The target is a DUF2147 domain-containing protein from Brachyspira.

Target sequence: MKKNILLIIFTLLFASSVYAANNAKDAEGFWAMPEKPKGRMKTVKIIVIDNKVYAYAVELRDNIKSTLDIHNPNKSLRDKELIGLIFIYDIVFENGQWTTGRIYHTDQGSTYYANINLTEDKNTLLLKASLDKSGMVGATVKWRRLSKEESSKYNDIPINKLRTVEGKGI

Starting minibinder sequence: DDAIEILKRFFGDFFGDDDAEITITKAEARQIVKEFAKEAKDLDPEDRKKAIKELAKKIEKLADDDD

Modelled complex:
């Protein structure tokens, strides 16, 4: 009796240790930022090109004071729209994981380190923003994946219309 | 703990999630953040932004020494 229970528990633990592997494109899709944010962005699209991950805003919140990148370090870019701004970048998928990249804070005009991961069902993005590259001091937030129905209202922004924080194409 | 609340507000406001989970992985980093919180608590937004940049430099230096 005891021996059979231990074997069942060991078998369940062994089976539960099998992780679902990620692929680079698993991060692709439309993501909702938390419902009660204080930032200006509401909905984000993630695309993956040559194992490089890019995130950009496709929808802004209602009743915001400006749709523009008004705090950009470069004054000549402060009249650029937040829609189509790549604000997460330099993340590369290699060795089965996404590497540390950058995240631009549009309300501060400052850039921090970014790390992403997915929950096992791949419907929640875990985004860590940190002051340091190693992630010693930071904060983790959760983004919810939009369903195909929820995301059907967004038109594709052509890749040549996307811009970096520096005002360049990708 | 004022350091956690300031960082939570700072990062939570950016991502819009008051439930953001704050990470501080070393005691030395926690002490640096606590000292930052005392100095930053009454700063206006412009001075707070500058103070955050200085905090980031201190944390990055600490992380480099830990490698």

All structures and outcomes described here come from a model's predictions, and none has been measured in an experiment.

What does the swap F11Y do in the binder's first helix? The predicted effect is strongly negative, and the starting design remains the current lead. Phe11 rests against the target's Ala129, Leu131, Gly138 and Ala139, whereas the Tyr11 design cannot be placed with confidence. This nonpolar patch may offer no partner for the added hydroxyl.

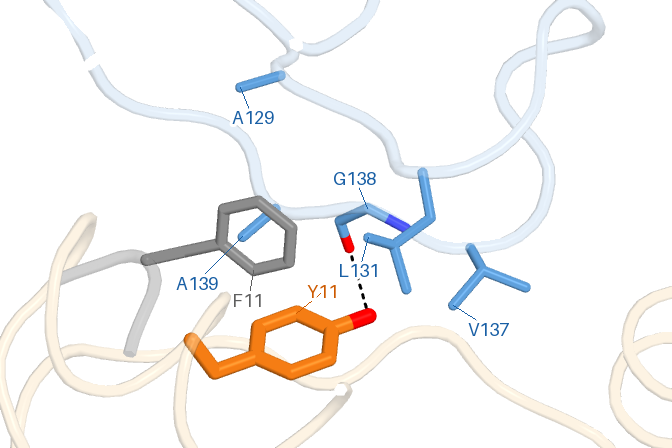
The F11Y swap beside target Ala129, Leu131 and Ala139, with the old side chain gray, the new one orange and target residues blue. Throughout, dashed lines are the polar contacts of just the one model drawn; only those that persist from model to model count as bonds in the text.

How does A63Y, in the third helix, compare with the current lead? Predicted binding is much weaker. Ala63 only grazes the target's Asp132, Ser134 and Met136, while Tyr63 presses against the last two. Elsewhere, binder Asp13 comes close to the like charge of target Asp107. The ring may shift the binder unfavorably despite adding contact.

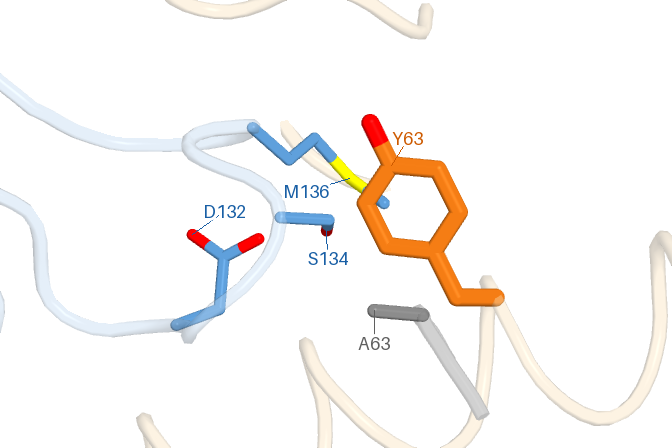
The A63Y swap beside target Asp132, Ser134 and Met136.

What follows from F15W in the first helix? The predicted effect is neutral, so the current lead stays. Phe15 lies against the target's Ile103, Leu127, Ala129 and Val141. Trp15 keeps the last two, adds Ala139 and hydrogen-bonds to its backbone. The new contacts seem to offset the lost ones.

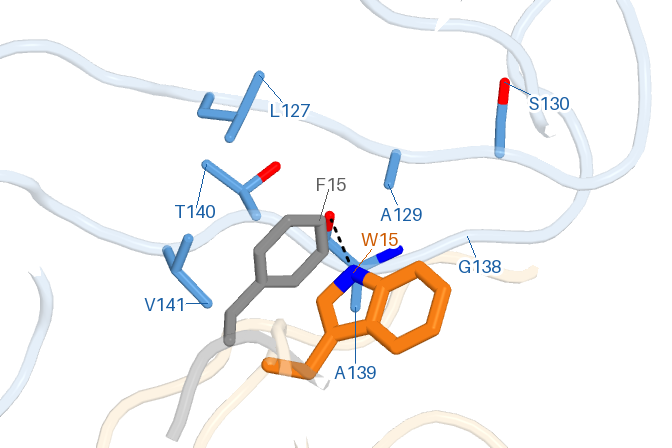
The F15W swap near target Leu127, Ala129, Ala139 and Val141.

What happens with D13E, in the same helix? Predicted binding is far weaker. Asp13 forms a salt bridge with target Lys38 and a backbone hydrogen bond with Gly39, but the Glu13 design has no reliable placement. Since the charge is unchanged, side-chain length or backbone preference may be responsible.

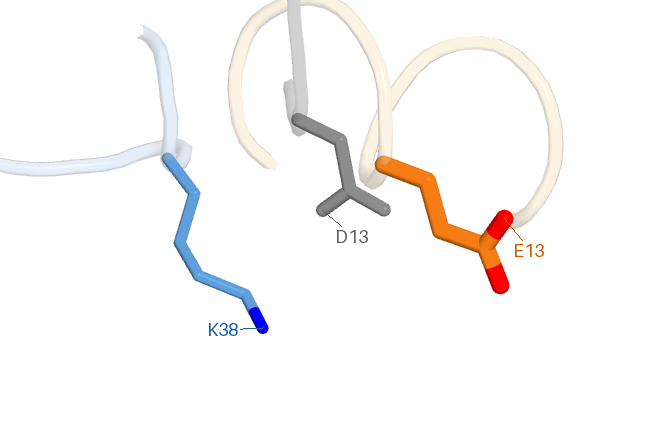
The D13E swap beside target Lys38.

How does the binder respond to K26Y, in the loop after its strand? The predicted effect is sharply negative. Both Lys26 and Tyr26 lean on target Met136, although binder Ala29 loses its contact with that methionine. So small a change does not explain the size of the drop.

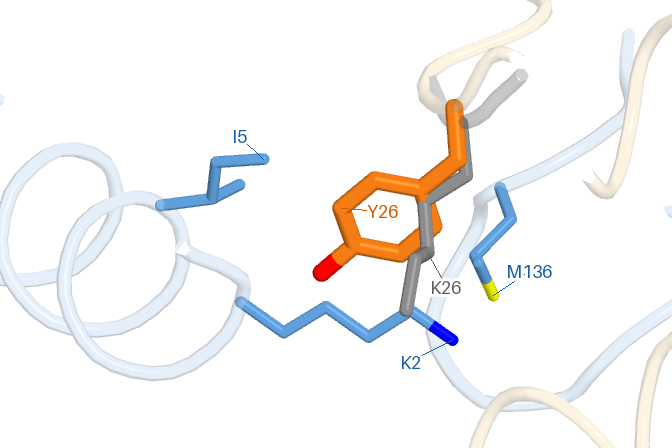
The K26Y swap with target Met136, Lys2 and Ile5.

What about A29L in the second helix? This design has much weaker predicted binding. Ala29 touches target Met136, and Leu29 reaches Val137 as well. However, binder Val33 loses Val137, while Ile59 and Leu62 lose Met136. The larger side chain appears to displace its neighbors from this hydrophobic stretch.

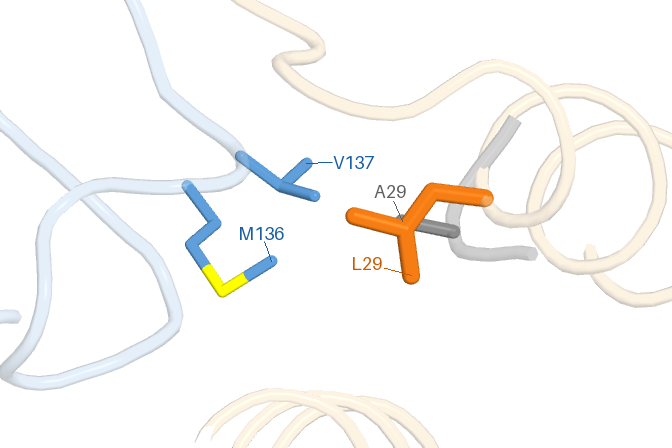
The A29L swap beside target Met136 and Val137.

What does T25K do in the loop after the strand? Predicted binding is stronger, and this design becomes the current lead. Like Thr25, Lys25 contacts target Met136 and hydrogen-bonds to it backbone to backbone. It also sits near target Lys128, a pairing that would normally repel. Binder Phe10 gains contact with target Leu131 while Phe15 loses Ala129, so the contacts give no clear reason for the gain.

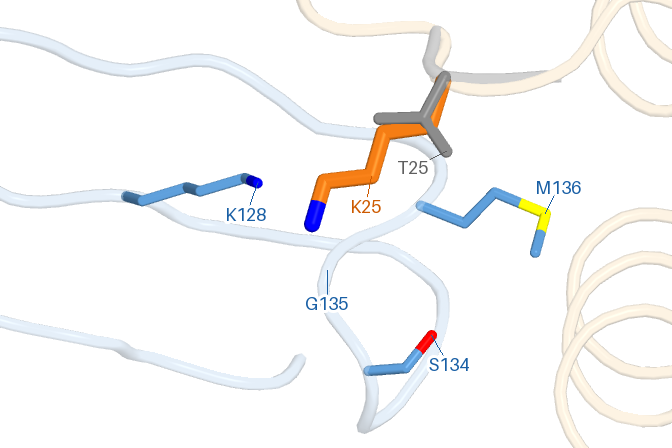
The T25K swap near target Lys128 and Met136.

How does R9D, in the first helix, change things? The predicted effect is positive, and the swap joins T25K in the current lead. Arg9 has no lasting contact with the target, whereas Asp9 forms a salt bridge with its Lys38. Several neighboring contacts rearrange, but placing an acid opposite this lysine is the likeliest source of the benefit.

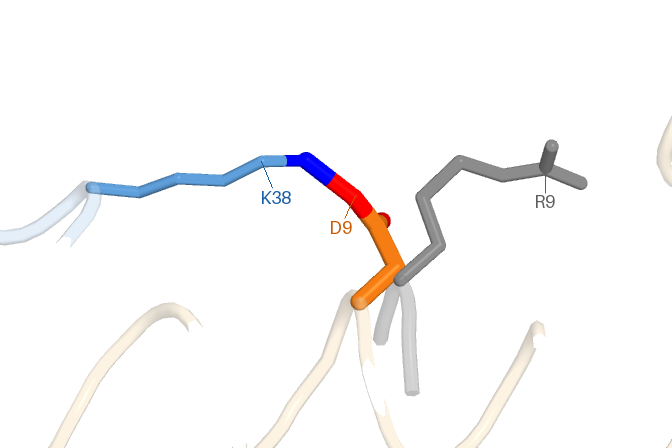
The R9D swap beside target Lys38.

What comes of combining F14L and F15L in the first helix with I52M and D66L in the third? Predicted binding becomes stronger, and all four swaps enter the current lead. On the target, Phe14 touches Lys38, Gly39, His105 and Asp107, while Leu14 settles against Ile103 and His105. Leu15 trades Phe15's contacts with Phe87, Ile103 and His105 for Leu127, Ala139 and Val141, keeping Ala129 and a backbone hydrogen bond to Trp143.

Binder positions 52 and 66 only skim the target before and after. The leucines at 14 and 15 plausibly suit the nonpolar face of the target's strands, but no swap can be credited alone.

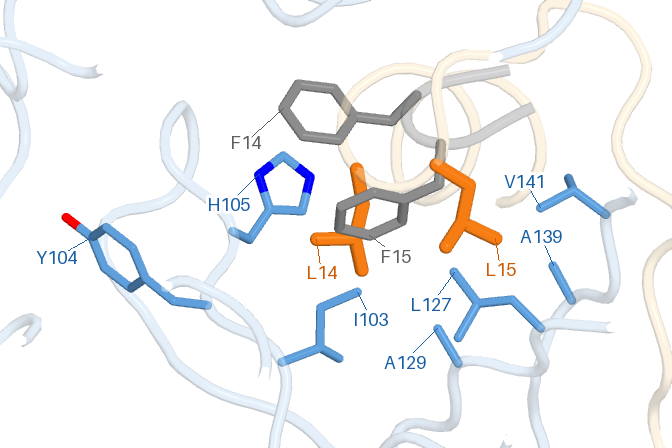
The F14L and F15L swaps near target Ile103, His105, Leu127, Ala129 and Val141.

What is the effect of F11L in the first helix? It is negative in the predictions, and the current lead keeps Phe11. That ring spans the target's Ala129, Ser130, Leu131, Gly138 and Ala139, but Leu11 reaches only the last two. Binder Phe10 also loses Leu131. Together with F11Y, this suggests that the site prefers a broad, wholly nonpolar ring.

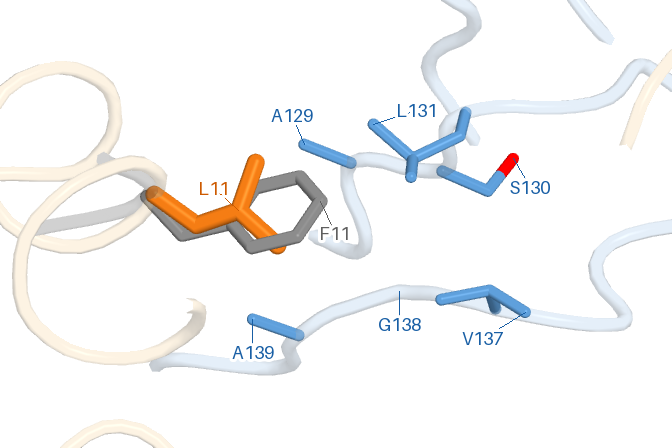
The F11L swap near target Ala129, Leu131, Gly138 and Ala139.

What does L43M do in the loop before the third helix? Predicted binding is essentially unchanged, and the swap is not kept. Neither Leu43 nor Met43 makes steady contact with the target. Binder Lys49 loses a hydrogen bond to target His71, at no apparent cost.

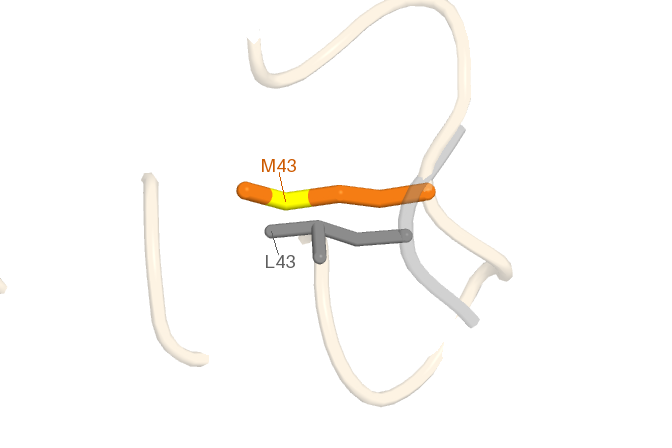
The L43M swap, with no target residue close enough to be drawn.

How does a design with D9V, D13Y, E60D and L62I fare? Its predicted binding is weaker than the current lead's. In the first helix, Val9 has no regular partner and Tyr13 lies against the target's Lys38, Gly39 and Asp107, so neither keeps its salt bridge to Lys38. In the third helix, Asp60 retains Glu60's hydrogen bond to target Tyr113, and Ile62 retains Leu62's contact with Met136. The lost charge pairing is a likely cause, though the swaps are not separated.

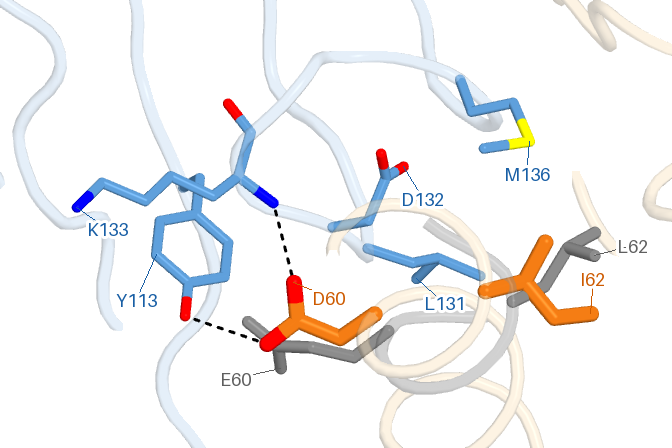
The E60D and L62I swaps near target Tyr113, Asp132 and Met136.

What happens when L14V, L15V, A29D and I59W come together? The predicted effect is heavily negative, and no dependable complex emerges. Valines are shorter and less suited to a helix than the leucines covering the target's Ile103, Leu127 and Val141. Asp29 brings charge to a position beside target Met136 and Val137, and Trp59 adds bulk where Ile59 meets Asp132 and Val137. Any of these could contribute.

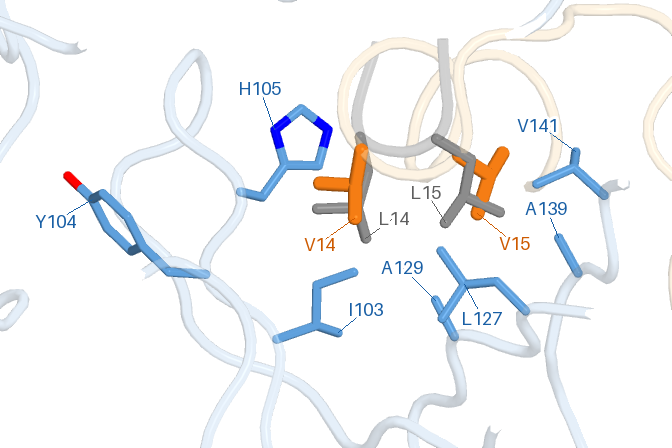
The L14V and L15V swaps near target Ile103, His105, Leu127 and Val141.

And G16Y and D17F, in the loop after the first helix, with K49T and I59Y in the third helix? Predicted binding is much weaker. Gly16's backbone hydrogen bond to target Arg61 disappears, as do Asp17's contacts with Pro34 and Val141, and the new rings merely brush the target's loop around Lys36. Thr49 still touches target Gln108 but lacks Lys49's hydrogen bonds, while Tyr59 adds Met136 to Ile59's contacts. Losing the flexible glycine may distort the binder's loop, but its share of the drop is unknown.

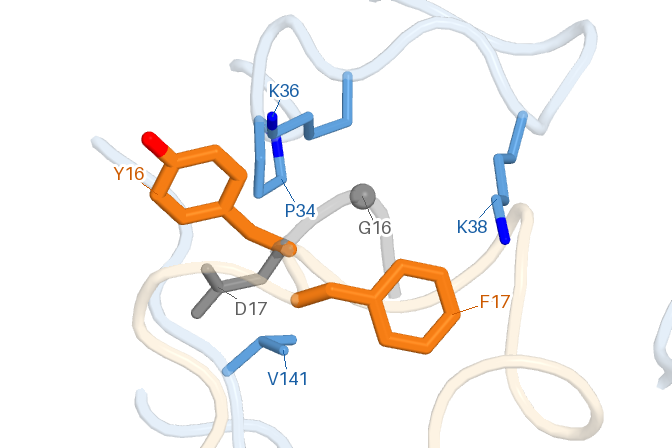
The G16Y and D17F swaps near target Pro34, Lys36, Lys38 and Val141, with the old binder laid onto the new pose.

What results from L7K, L14N, E21R and A63L? The predicted effect is strongly negative, with the binder's position left uncertain. Lys7 and Asn14 put polar groups where leucines lie near target Val137 and against Ile103 and His105, respectively. Arg21 reverses the charge of a strand residue whose backbone pairs with target Thr140. Leu63 enlarges the alanine beside target Asp132, echoing A63Y, although the cause cannot be pinned on one swap.

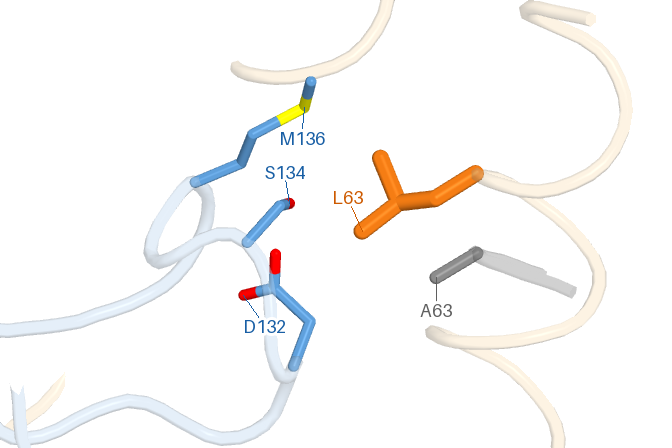
The A63L swap beside target Asp132, Ser134 and Met136.

How do F11G, D13S, K25V and K53I perform together? Predicted binding is weaker. Gly11 gives up nearly all of Phe11's contact with the target, and Ser13 exchanges the Lys38 salt bridge for a hydrogen bond to target His105. Val25 keeps the backbone bond to target Met136 without packing against it, while Ile53 sits more closely against Ser110 than Lys53 does. Removing the ring probably contributes, given the other results at position 11.

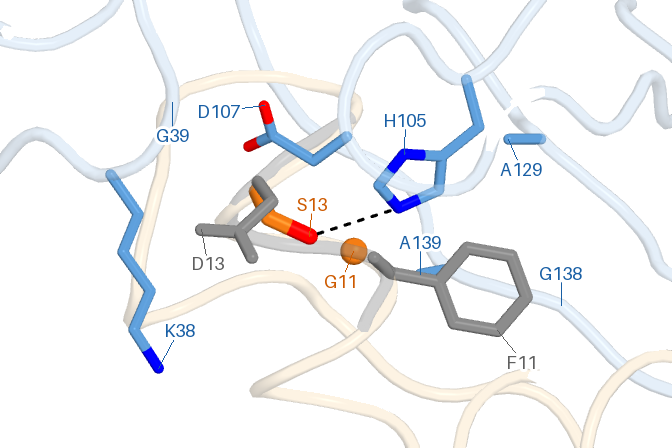
The F11G and D13S swaps near target Lys38, His105, Ala129 and Ala139.

What does R30Y do in the second helix? The predicted effect is negligible, and the current lead stands. Neither Arg30 nor Tyr30 engages the target consistently, which probably explains why such different side chains perform alike.

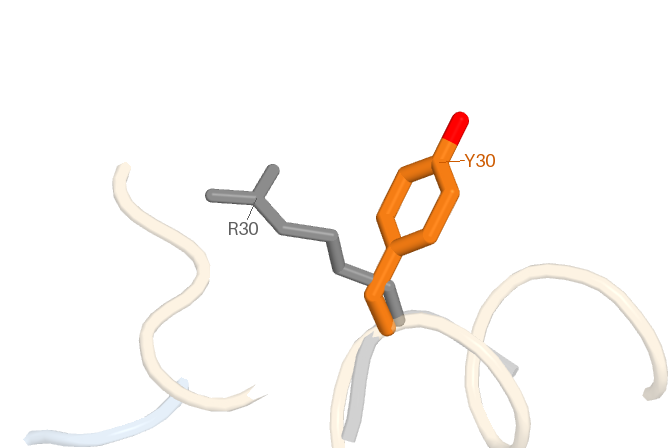
The R30Y swap, with no target residue near enough to be drawn.

What about A20V, just before the binder's strand? Predicted binding stays about level, so Ala20 remains. The alanine lightly touches the target's Ala139, Thr140 and Val141. Val20 sits more firmly on Ala139, but binder Asp18 loses contact with target Lys38, and the changes may cancel.

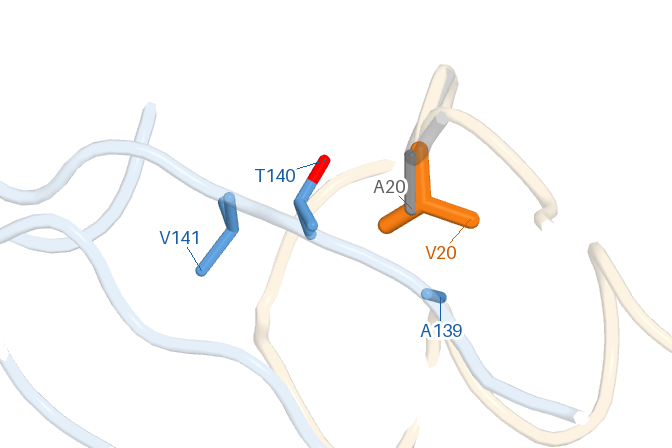
The A20V swap beside target Ala139, Thr140 and Val141.

How does K49H, in the third helix, compare? The predicted effect is neutral, and the swap is not carried forward. His49 keeps Lys49's packing and backbone hydrogen bond with target Gln108, but drops the bonds to His71 and the Asp107 backbone. Binder Met52 gains contact with target Leu131. The lost bonds appear to be dispensable or compensated.

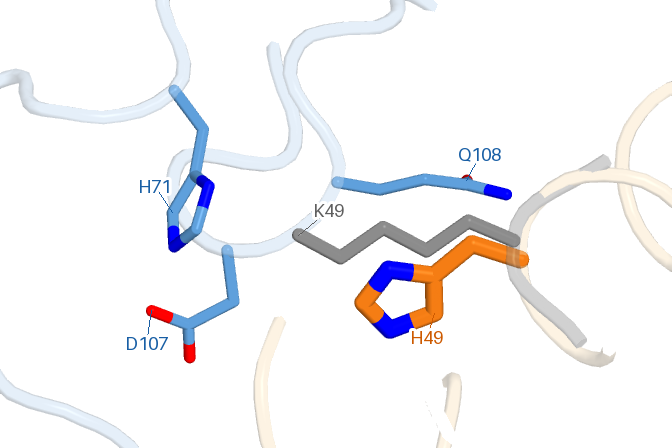
The K49H swap near target His71, Asp107 and Gln108.

The best design overall carries R9D, F14L, F15L, T25K, I52M and D66L. Its predicted binding is far stronger than that of the starting design, and its interface is modelled with confidence.

Final sequence: DDAIEILKDFFGDLLGDDDAEITIKKAEARQIVKEFAKEAKDLDPEDRKKAMKELAKKIEKLADDLD

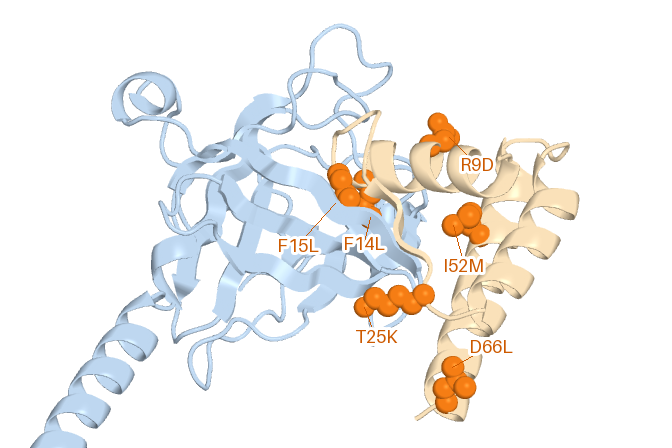
The whole final complex, with the target pale blue, the binder pale orange and side chains that differ from the start as orange spheres.

For this target, the predictions favor a nonpolar face on the binder's first helix. Phe10 meets the target's His105, Tyr112 and Leu131, and Phe11 covers its Ala129, Leu131 and Ala139. Leucines at 14 and 15 suit the surface from target Ile103 to Val141, although position 15 also accommodates aromatic rings. Aspartates at binder positions 9 and 13 complement target Lys38.

Binder residues 21, 23 and 25 pair through their backbones with the target's Thr140, Gly138 and Met136, with lysine preferred over threonine at 25. Val33, Leu55, Ile59 and Leu62 supply nonpolar contacts around target Leu131, Met136 and Val137. Binder positions 20, 30, 43 and 49 tolerate the single swaps tried without gaining from them.

The predictions argue against replacing Phe11, lengthening Asp13 to glutamate, putting tyrosine at 26 or enlarging Ala29 or Ala63. Less certainly, because the evidence comes from combined swaps, they also disfavor short or polar residues at 14, valine at 15 and aromatic rings at 16, 17 and 59.